The target is a HEPN domain-containing protein: MKRVSKEWIKIAMEDLRSAECLFTFSLYRMVCYHAQQAVEKILKATLTEHEAEFSRTHNILDLCNAVEKAGHKAPLIAEDAIFLNSIYRARYPSDLGLLPSGEPTKEDADKALAIAKNVKNWLKDIEREHR

The starting antibody Fv, numbered sequentially along each chain, is: VH: QVQLVQSGAEVKKPGASVKVSCKAFGYTFTDHMTHWVRQAPGQGLEWVGWIFPKEDTTNYAQKFQGRVTMTRDTSISTAYMELSRLRSDDTAVYYCARIDPYLRAFLIWGQGTMVTVSS VL: DIQMTQSPSSVSASVGDRVTIACRASESVYNILNWYQQRPGKAPQLLIYAATNLHSGVPSRFSGSGSGTDFTLTINSLQPEDFATYYCQQTYFSSSTFGGGTKLEIK

In silico complex, binder last:
Amino acid sequence: MKRVSKEWIKIAMEDLRSAECLFTFSLYRMVCYHAQQAVEKILKATLTEHEAEFSRTHNILDLCNAVEKAGHKAPLIAEDAIFLNSIYRARYPSDLGLLPSGEPTKEDADKALAIAKNVKNWLKDIEREHR
Amino acid sequence: QVQLVQSGAEVKKPGASVKVSCKAFGYTFTDHMTHWVRQAPGQGLEWVGWIFPKEDTTNYAQKFQGRVTMTRDTSISTAYMELSRLRSDDTAVYYCARIDPYLRAFLIWGQGTMVTVSS
Amino acid sequence: DIQMTQSPSSVSASVGDRVTIACRASESVYNILNWYQQRPGKAPQLLIYAATNLHSGVPSRFSGSGSGTDFTLTINSLQPEDFATYYCQQTYFSSSTFGGGTKLEIK
């Protein structure tokens, strides 16, 4: 595994661990943020490992498409990627709009965390297949 | 109430194009993908593709690449599927559908639009 | 695209029978596999999601099993309303694919 790919994975695991800890404190917006960041970094690590080019982006759907072109399929449906994109945008007050309930819920945090864990497990499967 | 309402039946000649509409009710149209699925008479279901209205992004099944175009008008919460260079084997009922994000399955379907291609 | 192979293409059975329908994916779809029932002239209706979970309102005589590439829909003690066509579907990232369908006919 390339050194840069290992650094992406290291940071992604810190994001996932952060999300798990923050969930116990009911900090659901931050759970969603770190879960999205974990997924983003795992996808970037996969692209880096296969020498695939990708633009600087936080768009999970674009990253998943690039990963598919590189010969792998992340364990998401396209709607999961859209969901993660929406919670990434919601980290800024200007993107939450004027809605009173614009903050991510516990259900959103549960979903984001589950997606990130599935993507982590998928990365381990890919690593096993390359050994 | 969440609902998808499609345009009426169409009869077309080979070589023509058809554009089917799908209007969304009861949810924020731009937050969800709209999928298209067709079924020829007596045949199985065939996925055509999806459009994500917020970003105007699409993904098409390989079989339809180059012949299908999916568009939307967000001001009226309506998705469109256009199929060009029609052939007789494009005769089918065309459905729009939405995935329920928690079930990750097609739960809401339009009523279907029959497209008949004959000379 | 992930190919979905469904068998049998049709089955004749009597009320009270047990029927098993198989679905195979050309590569792993994990548990991202759904089952639908379709009556003539109607849109498909969801039966089973995530391979094994009954959708709300679906009778307990329906069950789903499997993961990865091999999946099964089982109908215990068939009822008259169960004579329809059944489809499996994967929605694993980028695209979706349906099985060819299984028509369940009254004997």

All structures and binding outcomes here are predicted by computation, and none has been measured.

## Round 1

Light-chain F93Y is expected to reduce affinity. In CDR-L3, the phenylalanine lies against target L61, C64, N65 and L76 to A78, with a backbone hydrogen bond to L76. With tyrosine the pose shifts, and the ring meets target K73 to P75 and W122, perhaps because the original site accommodates a hydroxyl poorly. The starting design remains the template, the best design so far.

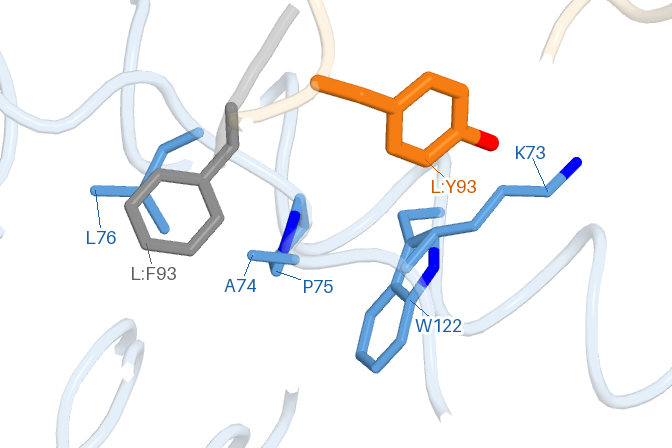
Light-chain F93Y near target K73 to L76 and W122, with the old binder overlaid on the new pose (old side chain gray, new orange, target blue). Only one of the repeated predictions is pictured each time, with dashes for its possible hydrogen bonds; the text goes by what most predictions agree on, which may be fewer bonds.

## Round 2

Heavy-chain P101E with light-chain Y92I and S94Y ranks far lower. In the template, light-chain Y92 rests on target K73 to P75 and hydrogen-bonds to the K73 backbone, while the other mutated residues only graze the target. The variant has no reliable pose, and no single mutation can be blamed.

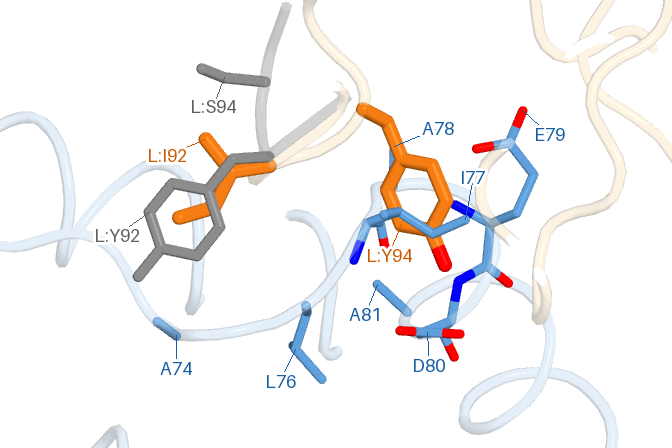
Light-chain Y92I and S94Y overlaid on the template's pose, beside target A74 and L76 to A81.

## Round 3

With heavy-chain R104F, predicted affinity decreases sharply. This CDR-H3 arginine lies against target I77 and forms a salt bridge with target D80. Phenylalanine offers a nonpolar surface but no charge to pair with the aspartate, which may explain why no convincing complex is predicted.

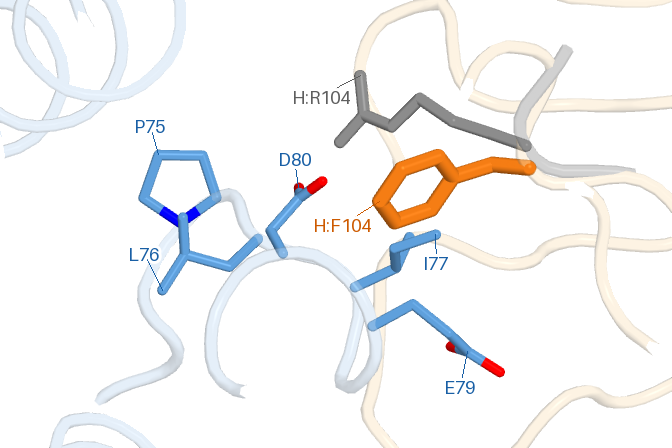
Heavy-chain R104F overlaid on the template's pose, near target I77, E79 and D80.

## Round 4

Light-chain Y92F is expected to enhance affinity and enters the template. Removing the hydroxyl costs the hydrogen bond to the target K73 backbone, but the ring stays against K73 to P75, and light-chain Y30 gains a hydrogen bond to target D125. The benefit may come from this nearby adjustment.

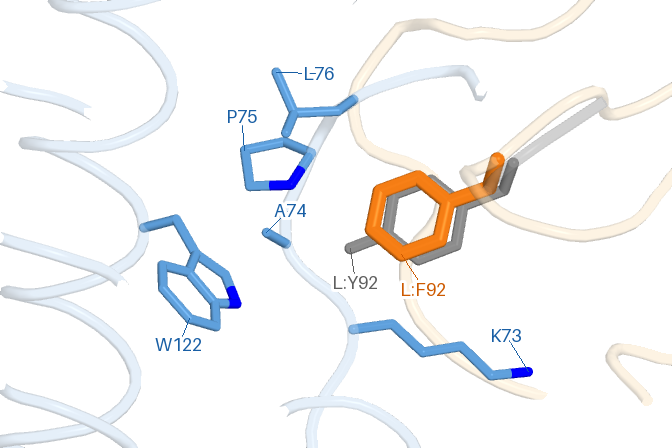
Light-chain Y92F beside target K73 to L76 and W122.

## Round 5

Heavy-chain M33W ranks far below the template. The CDR-H1 methionine fits against target A78, E79 and I82, whereas the tryptophan variant cannot be placed with confidence. A large, rigid ring probably needs more room than this site provides.

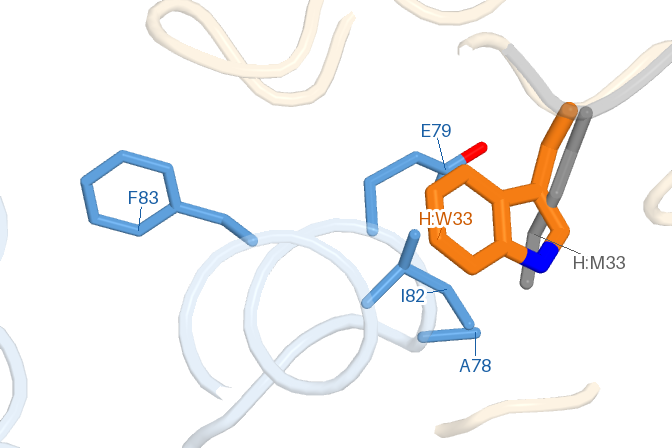
Heavy-chain M33W overlaid on the template's pose, with target A78, E79, I82 and F83.

## Round 6

Predicted affinity decreases when heavy-chain K54I joins light-chain I32L and F92Y. Heavy-chain position 54 loses only a marginal contact, and light-chain L32 still meets target P75. Light-chain Y92, however, no longer reaches P75, and the bond from light-chain Y30 to target D125 disappears. This fits a reversal of round 4, although heavy-chain Y102 also lets go of target E107 and D108.

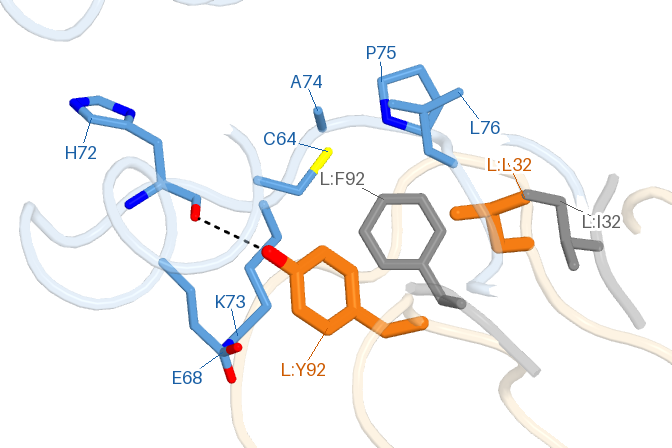
Light-chain F92Y and I32L near target C64, E68 and H72 to L76.

## Round 7

Heavy-chain P101Q with light-chain T91E and S94H ranks about level with the template, which is kept. Heavy-chain position 101 trades a backbone hydrogen bond to target K111 for contact with I77 and a hydrogen bond to E79. Light-chain position 94 trades its bond to target E68 for contact with L61, and light-chain E91 finds no steady partner. The pose is different, so these are more than local exchanges.

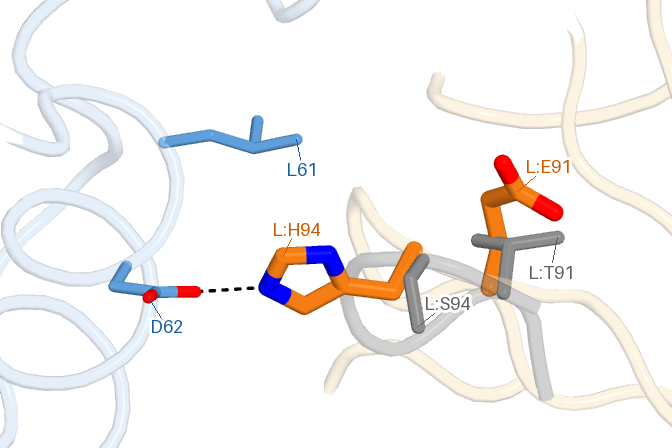
Light-chain S94H and T91E with target L61 and D62, the old binder overlaid on the new pose.

## Round 8

Together, heavy-chain M33H, W50F and R104M are expected to reduce affinity greatly. The original residues cover target L61, I77 to D80 and I82, and the variant yields no dependable pose. Losing the salt bridge to target D80 is a plausible cause, as in round 3, but the other mutations may contribute.

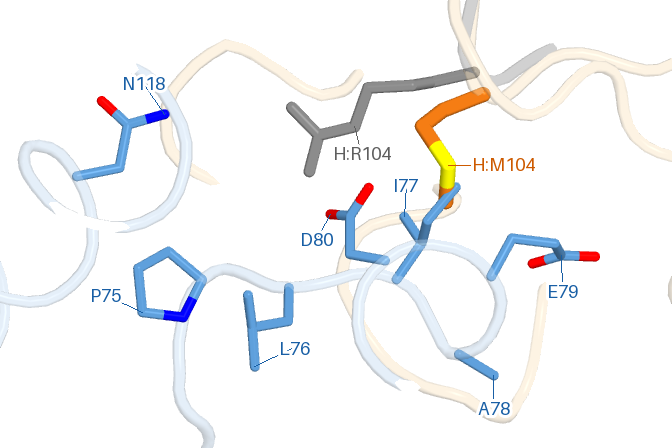
Heavy-chain R104M overlaid on the template's pose, with target P75 to D80 and N118.

## Round 9

Heavy-chain F52S ranks far lower. The CDR-H2 phenylalanine leans on target I82, and with serine no trustworthy pose emerges. A small polar side chain presumably cannot replace the ring on this hydrophobic surface.

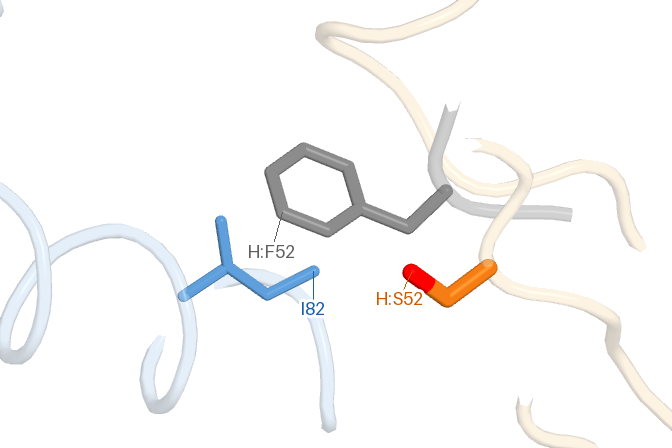
Heavy-chain F52S beside target I82.

## Round 10

With heavy-chain M33V and light-chain F92N, predicted affinity increases, and both are carried forward. Their own contacts shrink: valine keeps only target E79, and asparagine leaves target K73 to P75 and just brushes I77. Elsewhere, heavy-chain F52 reaches target L61, and heavy-chain E55 hydrogen-bonds to target N59, though it also nears the like-charged D62. The smaller residues may let CDR-H2 settle closer, but their effects cannot be separated.

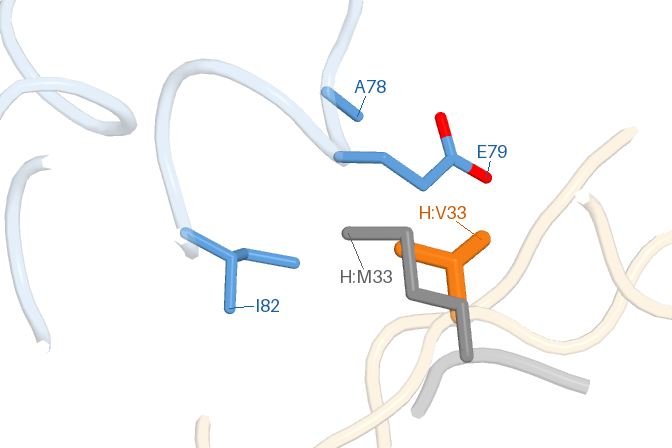
Heavy-chain M33V with target A78, E79 and I82.

## Round 11

Heavy-chain F52Y leaves predicted affinity about unchanged and is not retained. Either ring covers target L61 and I82. Set beside the serine result, this suggests that the ring matters and an added hydroxyl is merely tolerated.

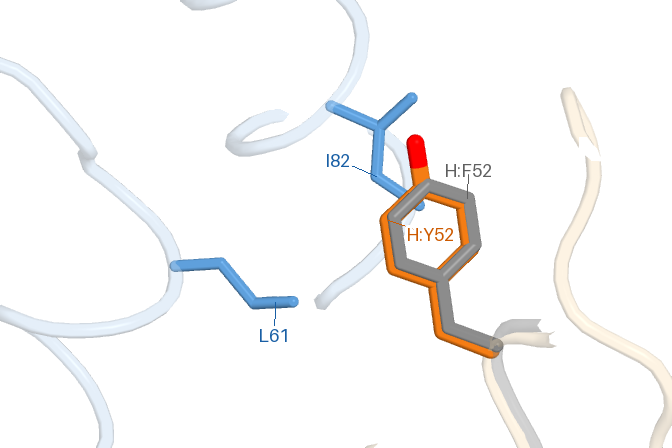
Heavy-chain F52Y with target L61 and I82.

## Round 12

Pairing heavy-chain F52Y with P101I makes little difference to the ranking, so the template stands. Tyrosine again keeps the ring's contacts. Isoleucine preserves the backbone hydrogen bond to target K111, which evidently does not require proline, and adds contact with target E79 to no apparent benefit.

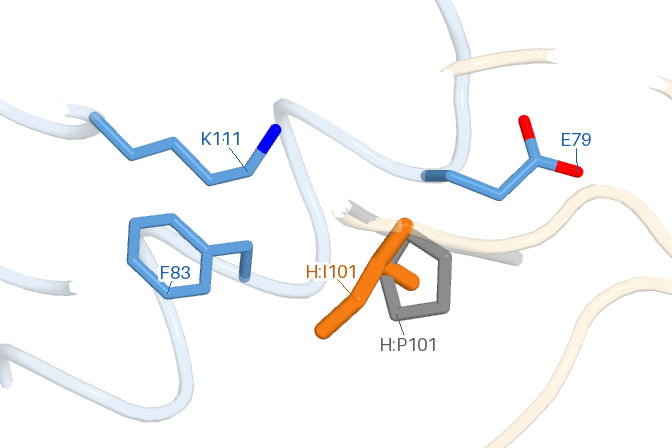
Heavy-chain P101I near target E79, F83 and K111.

## Round 13

Heavy-chain F52Y with light-chain N92D ranks about the same, and neither is kept. The tyrosine behaves as before, while the aspartate forms a salt bridge with target K73 that asparagine lacks. The cost of stripping water from the charges may offset their attraction.

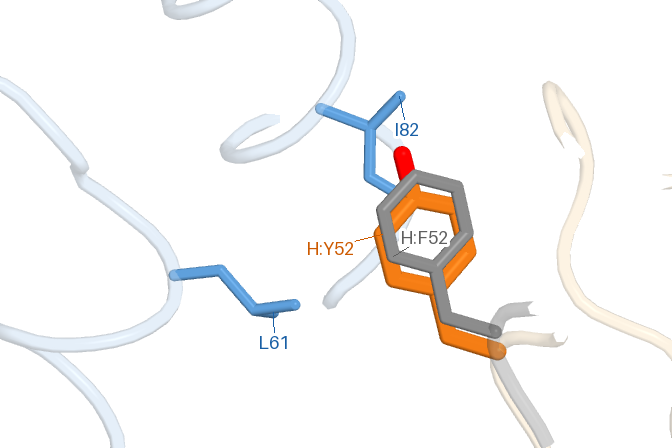
Heavy-chain F52Y beside target L61 and I82.

## Round 14

Light-chain I32N, N92F and S96L are expected to enhance affinity, and all three enter the template. Positions 32 and 92 start with only a glancing contact to target I77. Now light-chain N32 hydrogen-bonds to target N118, light-chain F92 lies against target N118 and W122, and light-chain L96 skims I77. Meanwhile light-chain F93 leaves target L61 and C64, and heavy-chain N59 bonds to target E68. Matching amide with amide and ring with ring plausibly helps, though no mutation is tested alone.

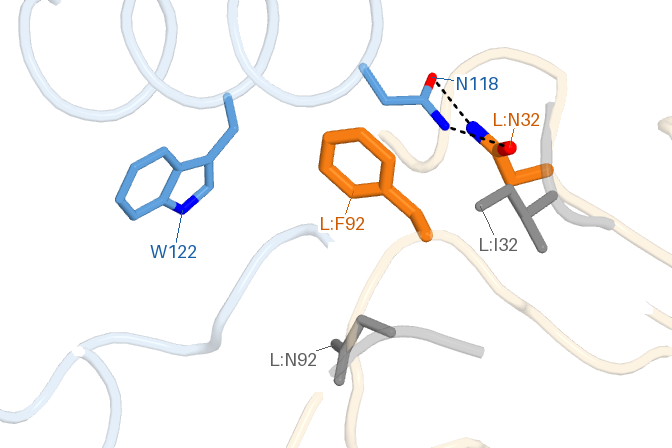
Light-chain N92F and I32N with target N118 and W122, the old binder overlaid on the new pose.

## Round 15

Heavy-chain Y102K with light-chain F92S ranks lower. The tyrosine rests on target E107 and K111 and hydrogen-bonds to D108, whereas lysine hardly reaches the like-charged K111. Serine gains a backbone hydrogen bond with target L76 but abandons N118 and W122, and light-chain N32 loses its bond to N118. The loss of either ring could account for the decline.

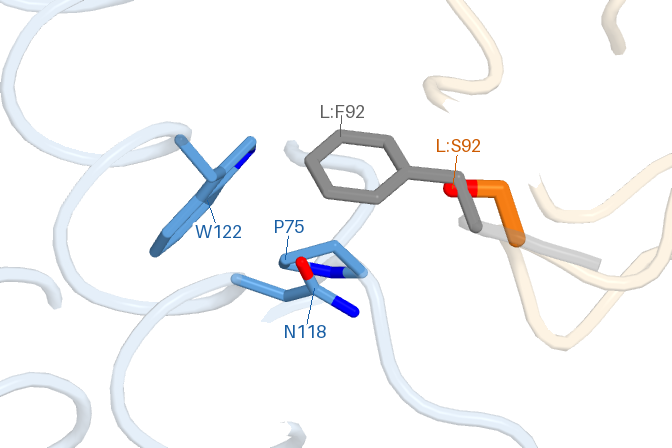
Light-chain F92S near target P75, N118 and W122.

## Round 16

Predicted affinity holds roughly steady with light-chain Y30T and F93D, and the template stays. Threonine gives up the tyrosine's packing and hydrogen bonds at target N121 and D125. Aspartate keeps contact with target K73, whose salt bridge passes from light-chain E27 to light-chain D1. Light-chain E27 also moves clear of the like-charged target E129, which may help balance the losses.

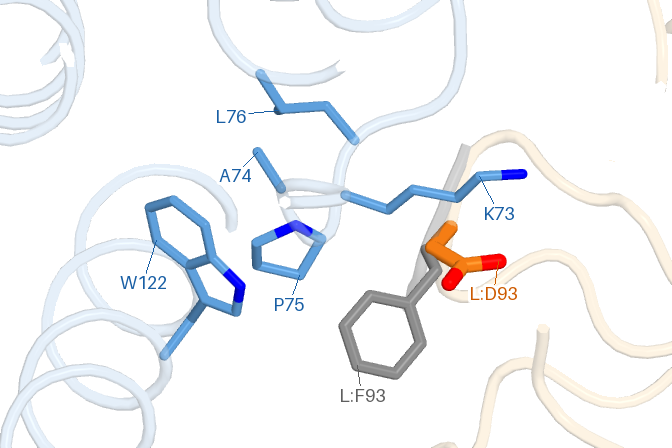
Light-chain F93D beside target K73 to L76 and W122.

## Round 17

Heavy-chain F52Y with light-chain T52D and F92Y ranks alongside the template and is not adopted. Heavy-chain Y52 keeps the same contacts, and light-chain position 52 has no stable contact either way. Light-chain Y92 stays on target N118 and W122 and adds hydrogen bonding to their backbone, but light-chain Y30 loses its bond to target N121, and heavy-chain Y102 leaves target E107. The hydroxyl disfavored in round 4 seems tolerable in these new surroundings.

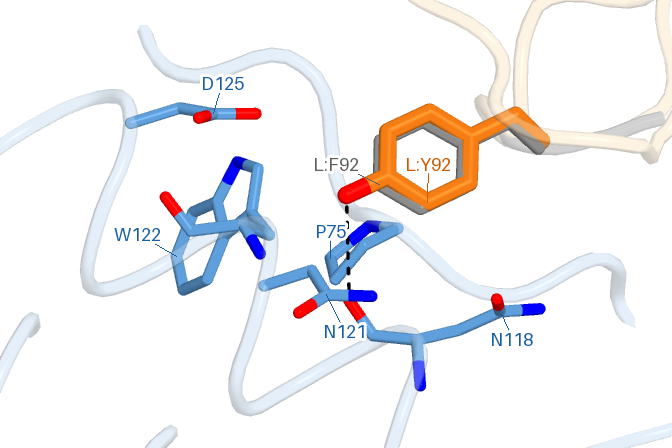
Light-chain F92Y with target P75, N118, N121, W122 and D125.

## What the predictions favor

The best design is the round 14 template, which ranks far above the start and has a confidently predicted interface. It carries heavy-chain M33V and light-chain I32N, Y92F and S96L: VH: QVQLVQSGAEVKKPGASVKVSCKAFGYTFTDHVTHWVRQAPGQGLEWVGWIFPKEDTTNYAQKFQGRVTMTRDTSISTAYMELSRLRSDDTAVYYCARIDPYLRAFLIWGQGTMVTVSS VL: DIQMTQSPSSVSASVGDRVTIACRASESVYNNLNWYQQRPGKAPQLLIYAATNLHSGVPSRFSGSGSGTDFTLTINSLQPEDFATYYCQQTFFSSLTFGGGTKLEIK

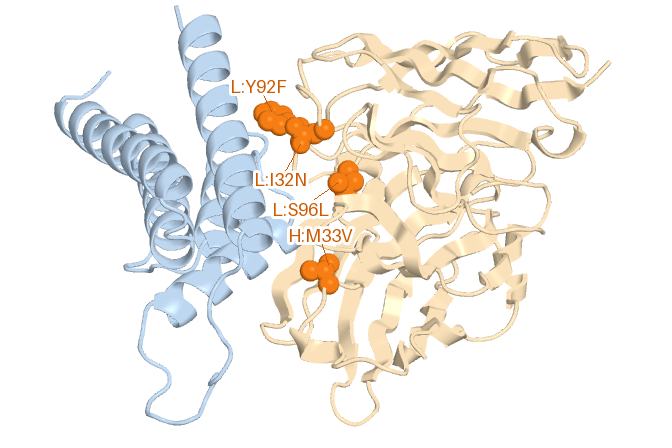
The final complex, with the target pale blue, the binder pale orange and side chains that differ from the start as orange spheres.

The predictions favor a heavy chain anchored around target I77 to I82. They prefer arginine at heavy-chain 104 to pair with target D80, and phenylalanine or tyrosine at heavy-chain 52 to cover target L61 and I82. A modest nonpolar residue suits heavy-chain 33, alongside heavy-chain H35 and W50, which meet target E79 and A78 respectively.

Around this core, the favored design places heavy-chain Y102 on target E107, D108 and K111, with an amide at light-chain 32 and an aromatic ring at light-chain 92 facing the target's N118 and W122 patch. These preferences rest on combined mutations and are less certain. Heavy-chain 101 and, in the final pose, light-chain 30 and 93 appear more tolerant.

The changes to avoid are a bulky ring at heavy-chain 33, a small polar residue at heavy-chain 52, loss of the charge at heavy-chain 104, and removal of the rings at heavy-chain 102 and light-chain 92 together. An extra hydrogen bond or salt bridge does not by itself ensure higher predicted affinity.